A tryptophan on a strand near the start of the chain was the most distinctive residue of this site, lying beside a helical surface rich in aspartates. The target was a type II toxin-antitoxin system RelE/ParE family toxin from Micrococcales, or possibly one domain of it, and the binder was a 71-residue minibinder. Every structure and every effect on binding described here was predicted by computation rather than measured.

Target sequence: MSALSWREHPAAREEYLDALAWYDDQEAGLGDRLGDDLDNGVDFIREWPDSAPLYRGRQRIPRLRRKGTDVFPYGIIYFVRDDEVIVVAYAHERRRPGYWRKRLKDL

Starting binder sequence: MKTELEIVEEALQKARQKFRIIKRFKNRLLTFGDPSSPEIIEDVAKAEAKLKKYQAEIKKLEAMKKKLEEQ

The predicted pose of the binder on its target:
């Protein structure tokens, strides 16, 4: 079984890093727990890239999907191109839906 | 008013946090990324440079803390 390679938009990278720091500032260790939750989601997506639901607001190109995290209130917004998982956002559930849409221009 | 020791301890805590987060980021690149990608290779090198910088800062702060505790 081979998992797909991964990359992410630079703004998604910043979201990940900022979120880990913020949660760790609230309680030591929470940053690592969020990181584990997000990384487990990425591993699942890399193994089963077509299993997560299509993102509402339906963009046919690219075909966007959303994988929710298990513990924290996040969704991983991604698509697949050339056998590569491309993460658009690590979206907190309280963020405005689709706030990341402009990032698609860079991908 | 914060003491000199308290200032050093806070700086040390912050530097250790930065080190851990960057270490996690580097490990993500190595685990999930395409190892032949020039972008991944460059990002790993940048992360390694930052880890060395924070490691050196942590060692300096630990030495300062030890010296202040001996007073």
């Amino acid at each position: 079984m081979s998992a797909l390679s991964w990359r992410e938009h630079p703004a998604a990278r910043e979201e990940y890093l900022d979120a880990l720091a913020w949660y760790d500032d609230q309680e030591a260790g929470l940053g690592d727990r969020l990181g584990d939750d997000l990384d487990n989601g990425v591993d699942f997506i890399r193994e089963w890239p077509d299993s997560a639901p299509l993102y509402r607001g339906r963009q046919r190109i690219p075909r966007l999907r959303r994988k929710g995290t298990d513990v924290f209130p996040y969704g991983i917004i991604y698509f697949v191109r050339d056998d590569e998982v491309i993460v658009v956002a690590y979206a907190h559930e309280r963020r405005r839906p689709g706030y990341w849409r402009k990032r698609l221009k860079d991908l | 008013m914060k003491t000199e020791l308290e200032i050093v301890e806070e700086a040390l805590q912050k530097a250790r946090q930065k080190f851990r987060i960057i270490k996690r980021f580097k490990n993500r690149l190595l685990t999930f990324g395409d190892p032949s990608s020039p972008e991944i290779i460059e990002d790993v090198a940048k992360a390694e440079a930052k880890l060395k910088k924070y490691q050196a800062e942590i060692k300096k702060l630990e030495a300062m803390k030890k010296k202040l505790e001996e007073q």

The starting binder met the target mainly through its first helix. Along it, Lys14, Gln17, Arg20 and Arg24 faced the target's aspartates, Ile21 and Phe25 made nonpolar contacts, and Arg28, Leu29 and Phe32 gathered around the target's tryptophan, Trp6. From the binder's second helix, Asp43 reached target Arg13. Each mutation was made on the best design so far and judged against it.

The first mutation, F32M, left predicted binding about the same. At the end of the binder's first helix, Phe32 had rested against target Trp6, Asp39, Val42, Asp43 and Arg46, with a backbone-to-backbone hydrogen bond to Trp6. Methionine kept all of this except the aspartate contacts, suggesting that a flexible nonpolar chain could stand in for the ring. The starting design was retained.

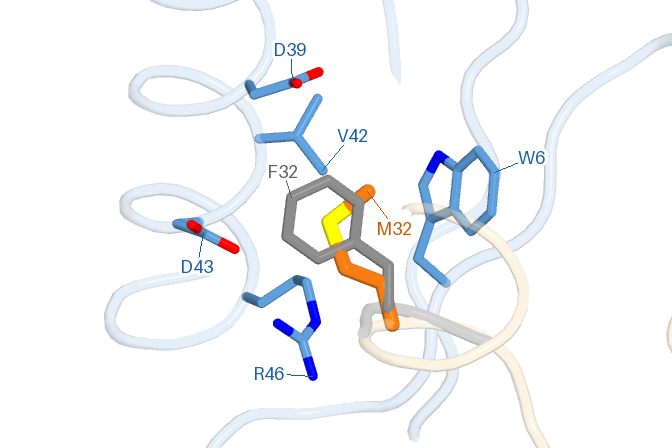
F32M, with the old side chain in gray, the new one in orange, and target Trp6, Asp39, Val42, Asp43 and Arg46 in blue. These views use one predicted model apiece and draw its polar contacts as dashes; a bond that most other predictions lack is treated as absent in the text.

At the same position, F32Y was predicted to bind worse. Tyrosine preserved the phenylalanine's contacts and added a hydrogen bond to target Asp43, while binder Glu39 gained a salt bridge with target Arg7. A hydroxyl must give up water to enter an interface, and the new bond may not have repaid that cost. Phenylalanine stayed.

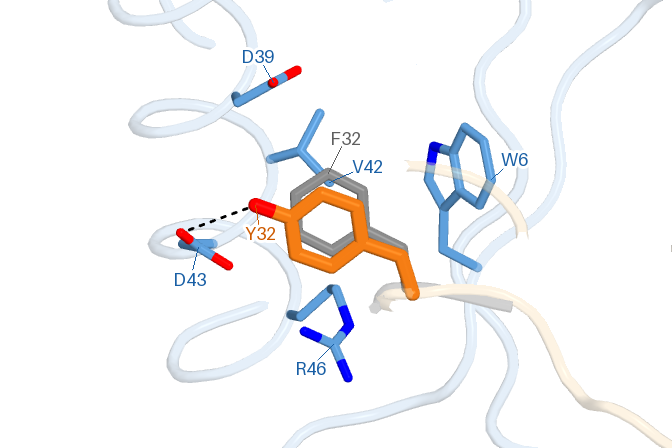
F32Y among target Trp6, Asp39, Val42, Asp43 and Arg46.

K14D, earlier in the first helix, made no appreciable difference to computed binding. Binder Lys14 had formed a salt bridge with target Asp25, whereas aspartate found no lasting partner. Since even a reversed charge was tolerated, this bridge at one end of the interface probably contributed little. The mutation was not carried forward.

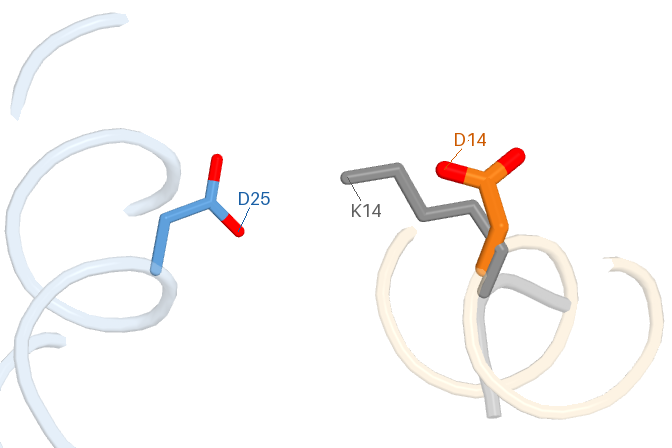
K14D beside target Asp25.

In the binder's second helix, D43L was favored by the calculation. The aspartate's salt bridge with target Arg13 gave way to leucine packing against that residue, and binder Glu39 took over as the arginine's charged partner. Arginine has a hydrocarbon stem as well as a charged tip, and the new arrangement may have satisfied both. This became the best design so far.

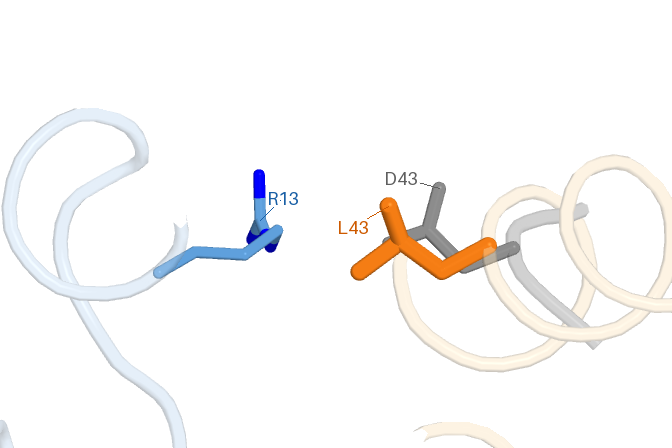
D43L beside target Arg13.

Adding G33A gave a design that was predicted to bind more weakly. Binder Gly33, in the loop after the first helix, had only grazed target Trp6, and alanine made fuller contact with it. That gain did not explain the result. Glycine can adopt backbone angles that strain other residues, and the loop may have needed this freedom, so the mutation was dropped.

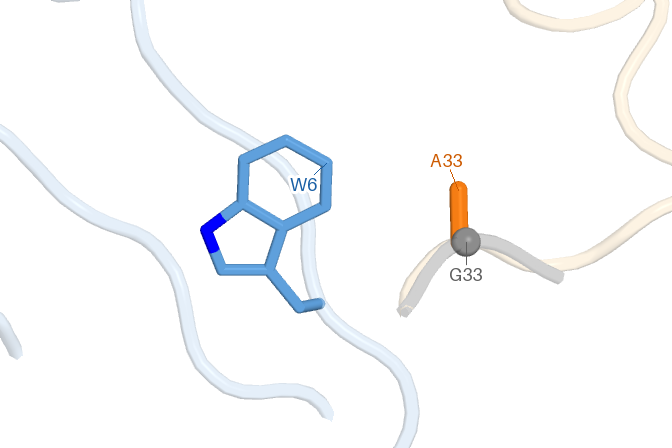
G33A next to target Trp6.

F32Y, now made on the design containing Leu43, was predicted to bind far worse. Tyrosine again occupied the phenylalanine's patch and hydrogen-bonded to target Asp43, but this time the backbone bond to target Trp6 was lost. Accommodating the hydroxyl may have displaced the end of the helix. Phe32 was retained.

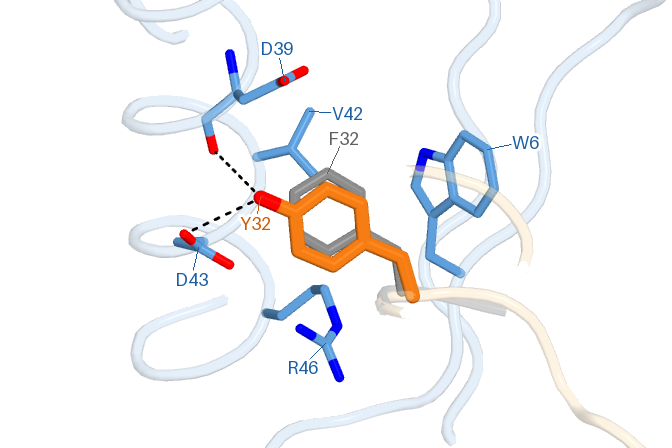
F32Y in the Leu43 design, with target Trp6, Asp39, Val42, Asp43 and Arg46.

The calculation strongly disfavored the loop mutation D34G. Binder Asp34 had made only glancing contact with target Ser5 and Trp6, yet with glycine there the binder could not be placed reliably on the target. Such light contacts hardly accounted for so large an effect, and the aspartate may instead have helped hold the binder's own loop in shape.

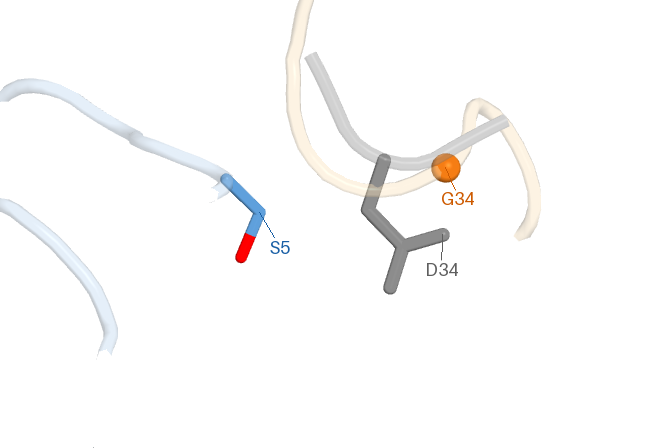
D34G near target Ser5.

F32H, again starting from the Leu43 design, was predicted to bind much more weakly. No dependable arrangement of the complex emerged to compare with the phenylalanine's packing around target Trp6 and Val42. Histidine is aromatic but smaller and more polar. Taken with methionine and tyrosine, it suggested that nonpolar character mattered more here than a ring.

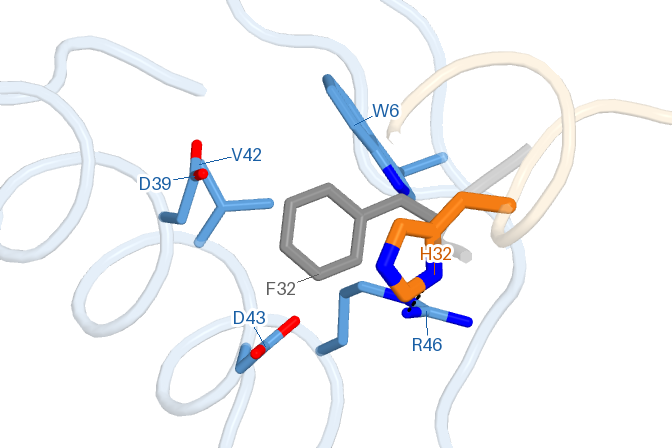
F32H with target Trp6, Asp39, Val42, Asp43 and Arg46.

With R24M, in the first helix, predicted binding became far worse. Binder Arg24 had formed salt bridges with target Asp32, Asp36 and Asp39 and a hydrogen bond to the backbone of target Gly35. The methionine design had no trustworthy binding geometry. Methionine is long but carries neither charge nor hydrogen-bond donors, so it probably left this acidic cluster unsatisfied. Arginine was kept.

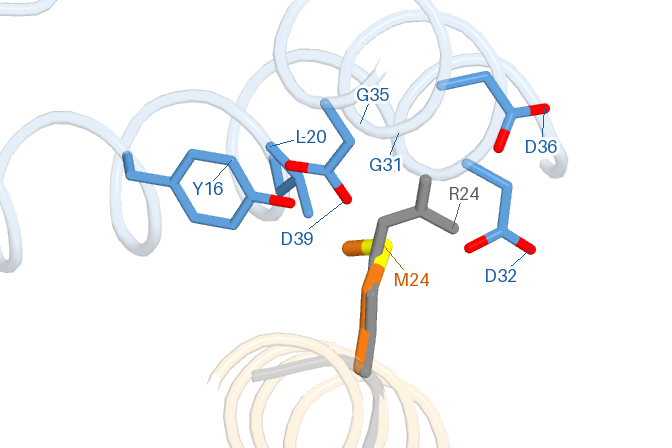
R24M, laid onto the earlier design's pose, with target residues including Asp32, Gly35, Asp36 and Asp39.

Back in the loop, D34L was heavily disfavored by the calculation. The aspartate had merely brushed target Ser5 and Trp6, but leucine, like glycine, left the binder's placement uncertain. That both a tiny and a bulky replacement fared this way pointed to something particular to aspartate, perhaps its ability to hydrogen-bond to nearby backbone in a turn. The Leu43 design remained the best so far.

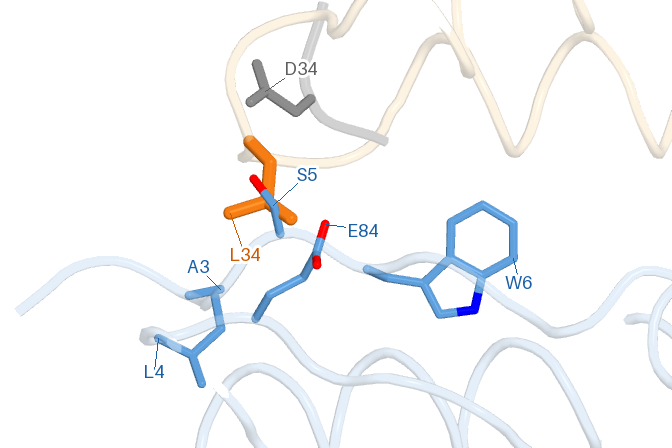
D34L, superimposed on the earlier design's pose, near target Ala3, Leu4, Ser5, Trp6 and Glu84.

The design with F25Y, in the first helix, was predicted to bind more tightly. Tyrosine lay against target Arg13 and Leu17 just as phenylalanine had, while binder Glu39 and Leu43 lost their contacts with Arg13. The hydroxyl had no evident partner, so the contacts left the improvement unexplained. Tyr25 joined Leu43 in the best design so far.

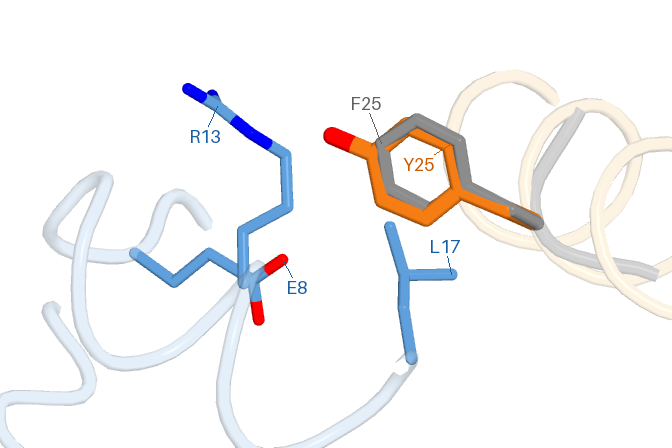
F25Y with target Glu8, Arg13 and Leu17.

One helical turn along, R28H was predicted to bind far worse. Binder Arg28 had packed against target Trp6, Tyr16 and Asp39, formed salt bridges with Glu8 and Asp39, and hydrogen-bonded to Tyr16 and Tyr90. Histidine still touched Trp6 and Tyr16, but its only polar link was a hydrogen bond to Asp39. Binder Phe32 also lost its backbone bond to Trp6, although Tyr25 gained contacts with target Glu8 and Tyr16. A short, mostly neutral side chain probably lacked the reach and charge for this position, and it was not adopted.

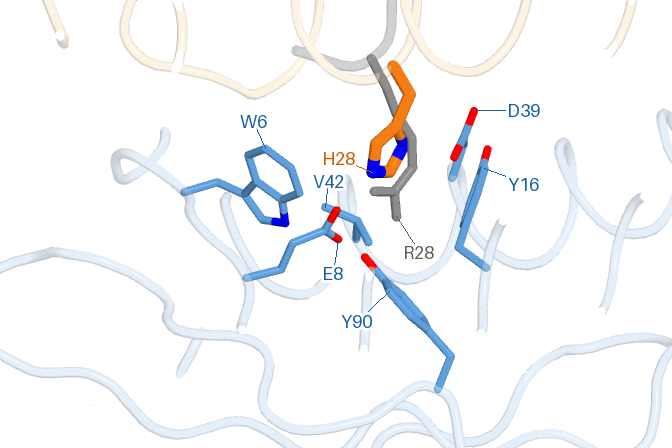
R28H among target Trp6, Glu8, Tyr16, Asp39, Val42 and Tyr90.

Q17R, also in the first helix, was disfavored by the calculation. Binder Gln17 had hydrogen-bonded to target Asp24 and Asp25. Arginine still leaned on Asp24 but no longer bonded to it, and it formed a salt bridge with Asp25 as binder Lys14 lost its own. The added charge thus seemed to displace an existing bridge while sacrificing a well-placed hydrogen bond. Glutamine stayed.

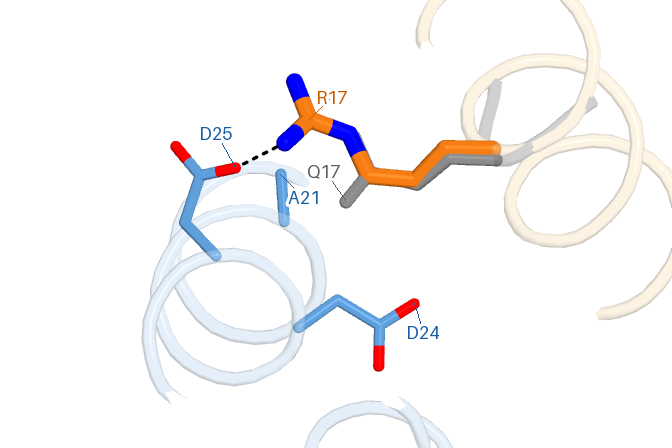
Q17R with target Ala21, Asp24 and Asp25.

R28K produced a design that was predicted to bind better. Lysine kept the arginine's packing against target Trp6, Tyr16 and Asp39, the salt bridge with Asp39 and the hydrogen bond to Tyr90, but gave up the polar links to Glu8 and Tyr16. Binder Tyr25 now hydrogen-bonded to Glu8 and touched Trp6 and Tyr16. The slimmer lysine may have made room for the tyrosine while, unlike histidine, preserving a positive charge at Asp39. This became the best design so far.

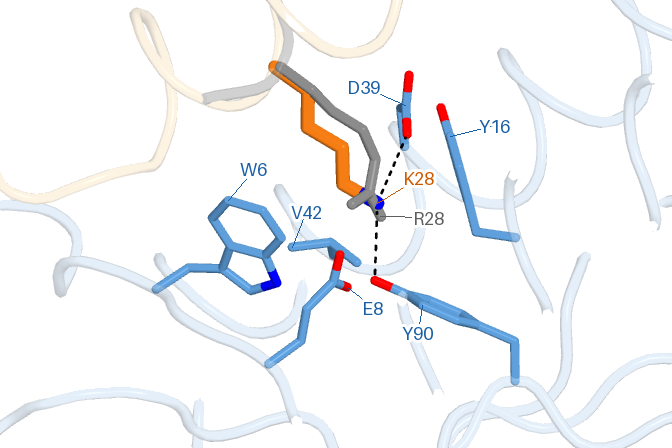
R28K among target Trp6, Glu8, Tyr16, Asp39, Val42 and Tyr90.

Y25R was predicted to bind far more weakly. Binder Tyr25 had been nestled among target Trp6, Glu8, Arg13, Tyr16 and Leu17, whereas the arginine design could not be positioned with confidence. Removing the ring and bringing a positive charge close to target Arg13 were both plausible causes. The mutation was discarded.

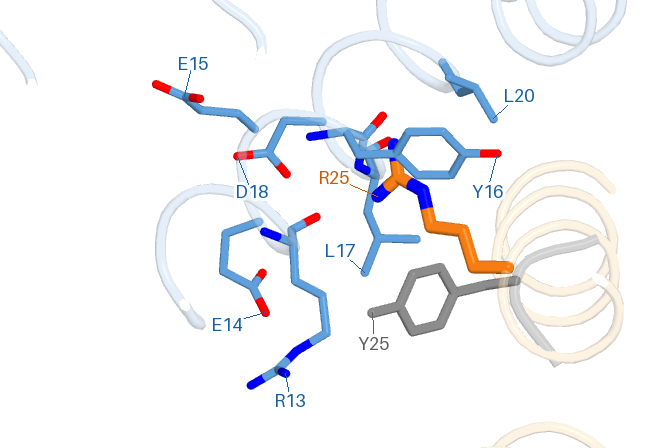
Y25R, overlaid on the earlier design's pose, with target residues including Arg13, Tyr16, Leu17 and Leu20.

With the opposite charge, Y25E was predicted to bind worse. Of the tyrosine's contacts, glutamate kept only the one with target Leu17, and it formed no salt bridge with target Arg13. Binder Gln17 also let go of target Asp24, and binder Lys28 lost its packing against target Asp39. Neither charged replacement matched tyrosine, which suggested that this patch suited a broad, neutral ring. Tyr25 stayed.

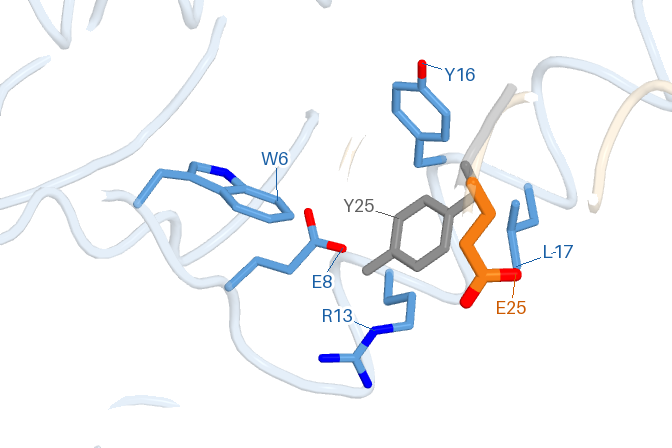
Y25E with target Trp6, Glu8, Arg13, Tyr16 and Leu17.

The best design overall combined D43L, F25Y and R28K. It was predicted to bind far better than the starting design, and its interface was modelled with confidence.

Final binder sequence: MKTELEIVEEALQKARQKFRIIKRYKNKLLTFGDPSSPEIIELVAKAEAKLKKYQAEIKKLEAMKKKLEEQ

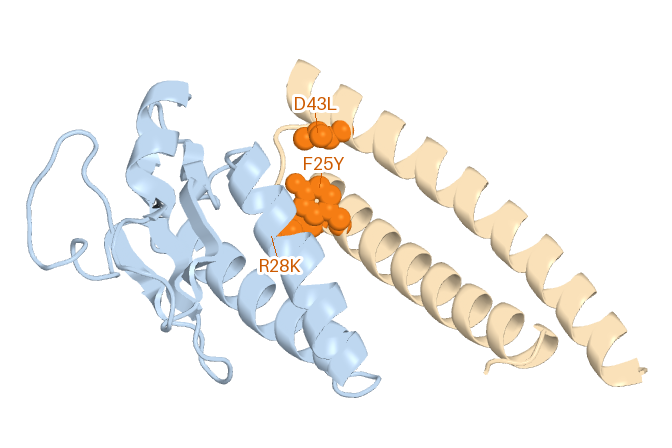
The whole final complex, with the target in pale blue, the binder in pale orange, and the side chains introduced by D43L, F25Y and R28K as orange spheres.

Against this target, the predictions favored a helix whose positions 24, 25, 28 and 32 carried the interface. They favored arginine at 24, facing target Asp32, Asp36 and Asp39, and an aromatic ring at 25, preferably tyrosine, against target Arg13 and Leu17. Position 28 did best with a long, positive side chain reaching target Asp39 and Tyr90, with lysine ahead of arginine. Position 32 called for a nonpolar residue, phenylalanine or methionine, against target Trp6 and Val42. Around this core, the calculation preferred glutamine to arginine at binder position 17 and leucine to aspartate at 43, and it tolerated charge reversal at 14.

The predictions argued against removing the positive charge at 24 or 28, introducing a charge at 25, and placing a polar group at 32, even one that made a new hydrogen bond. They also favored leaving the binder's Gly33 and Asp34 alone, although these loop residues scarcely met the target.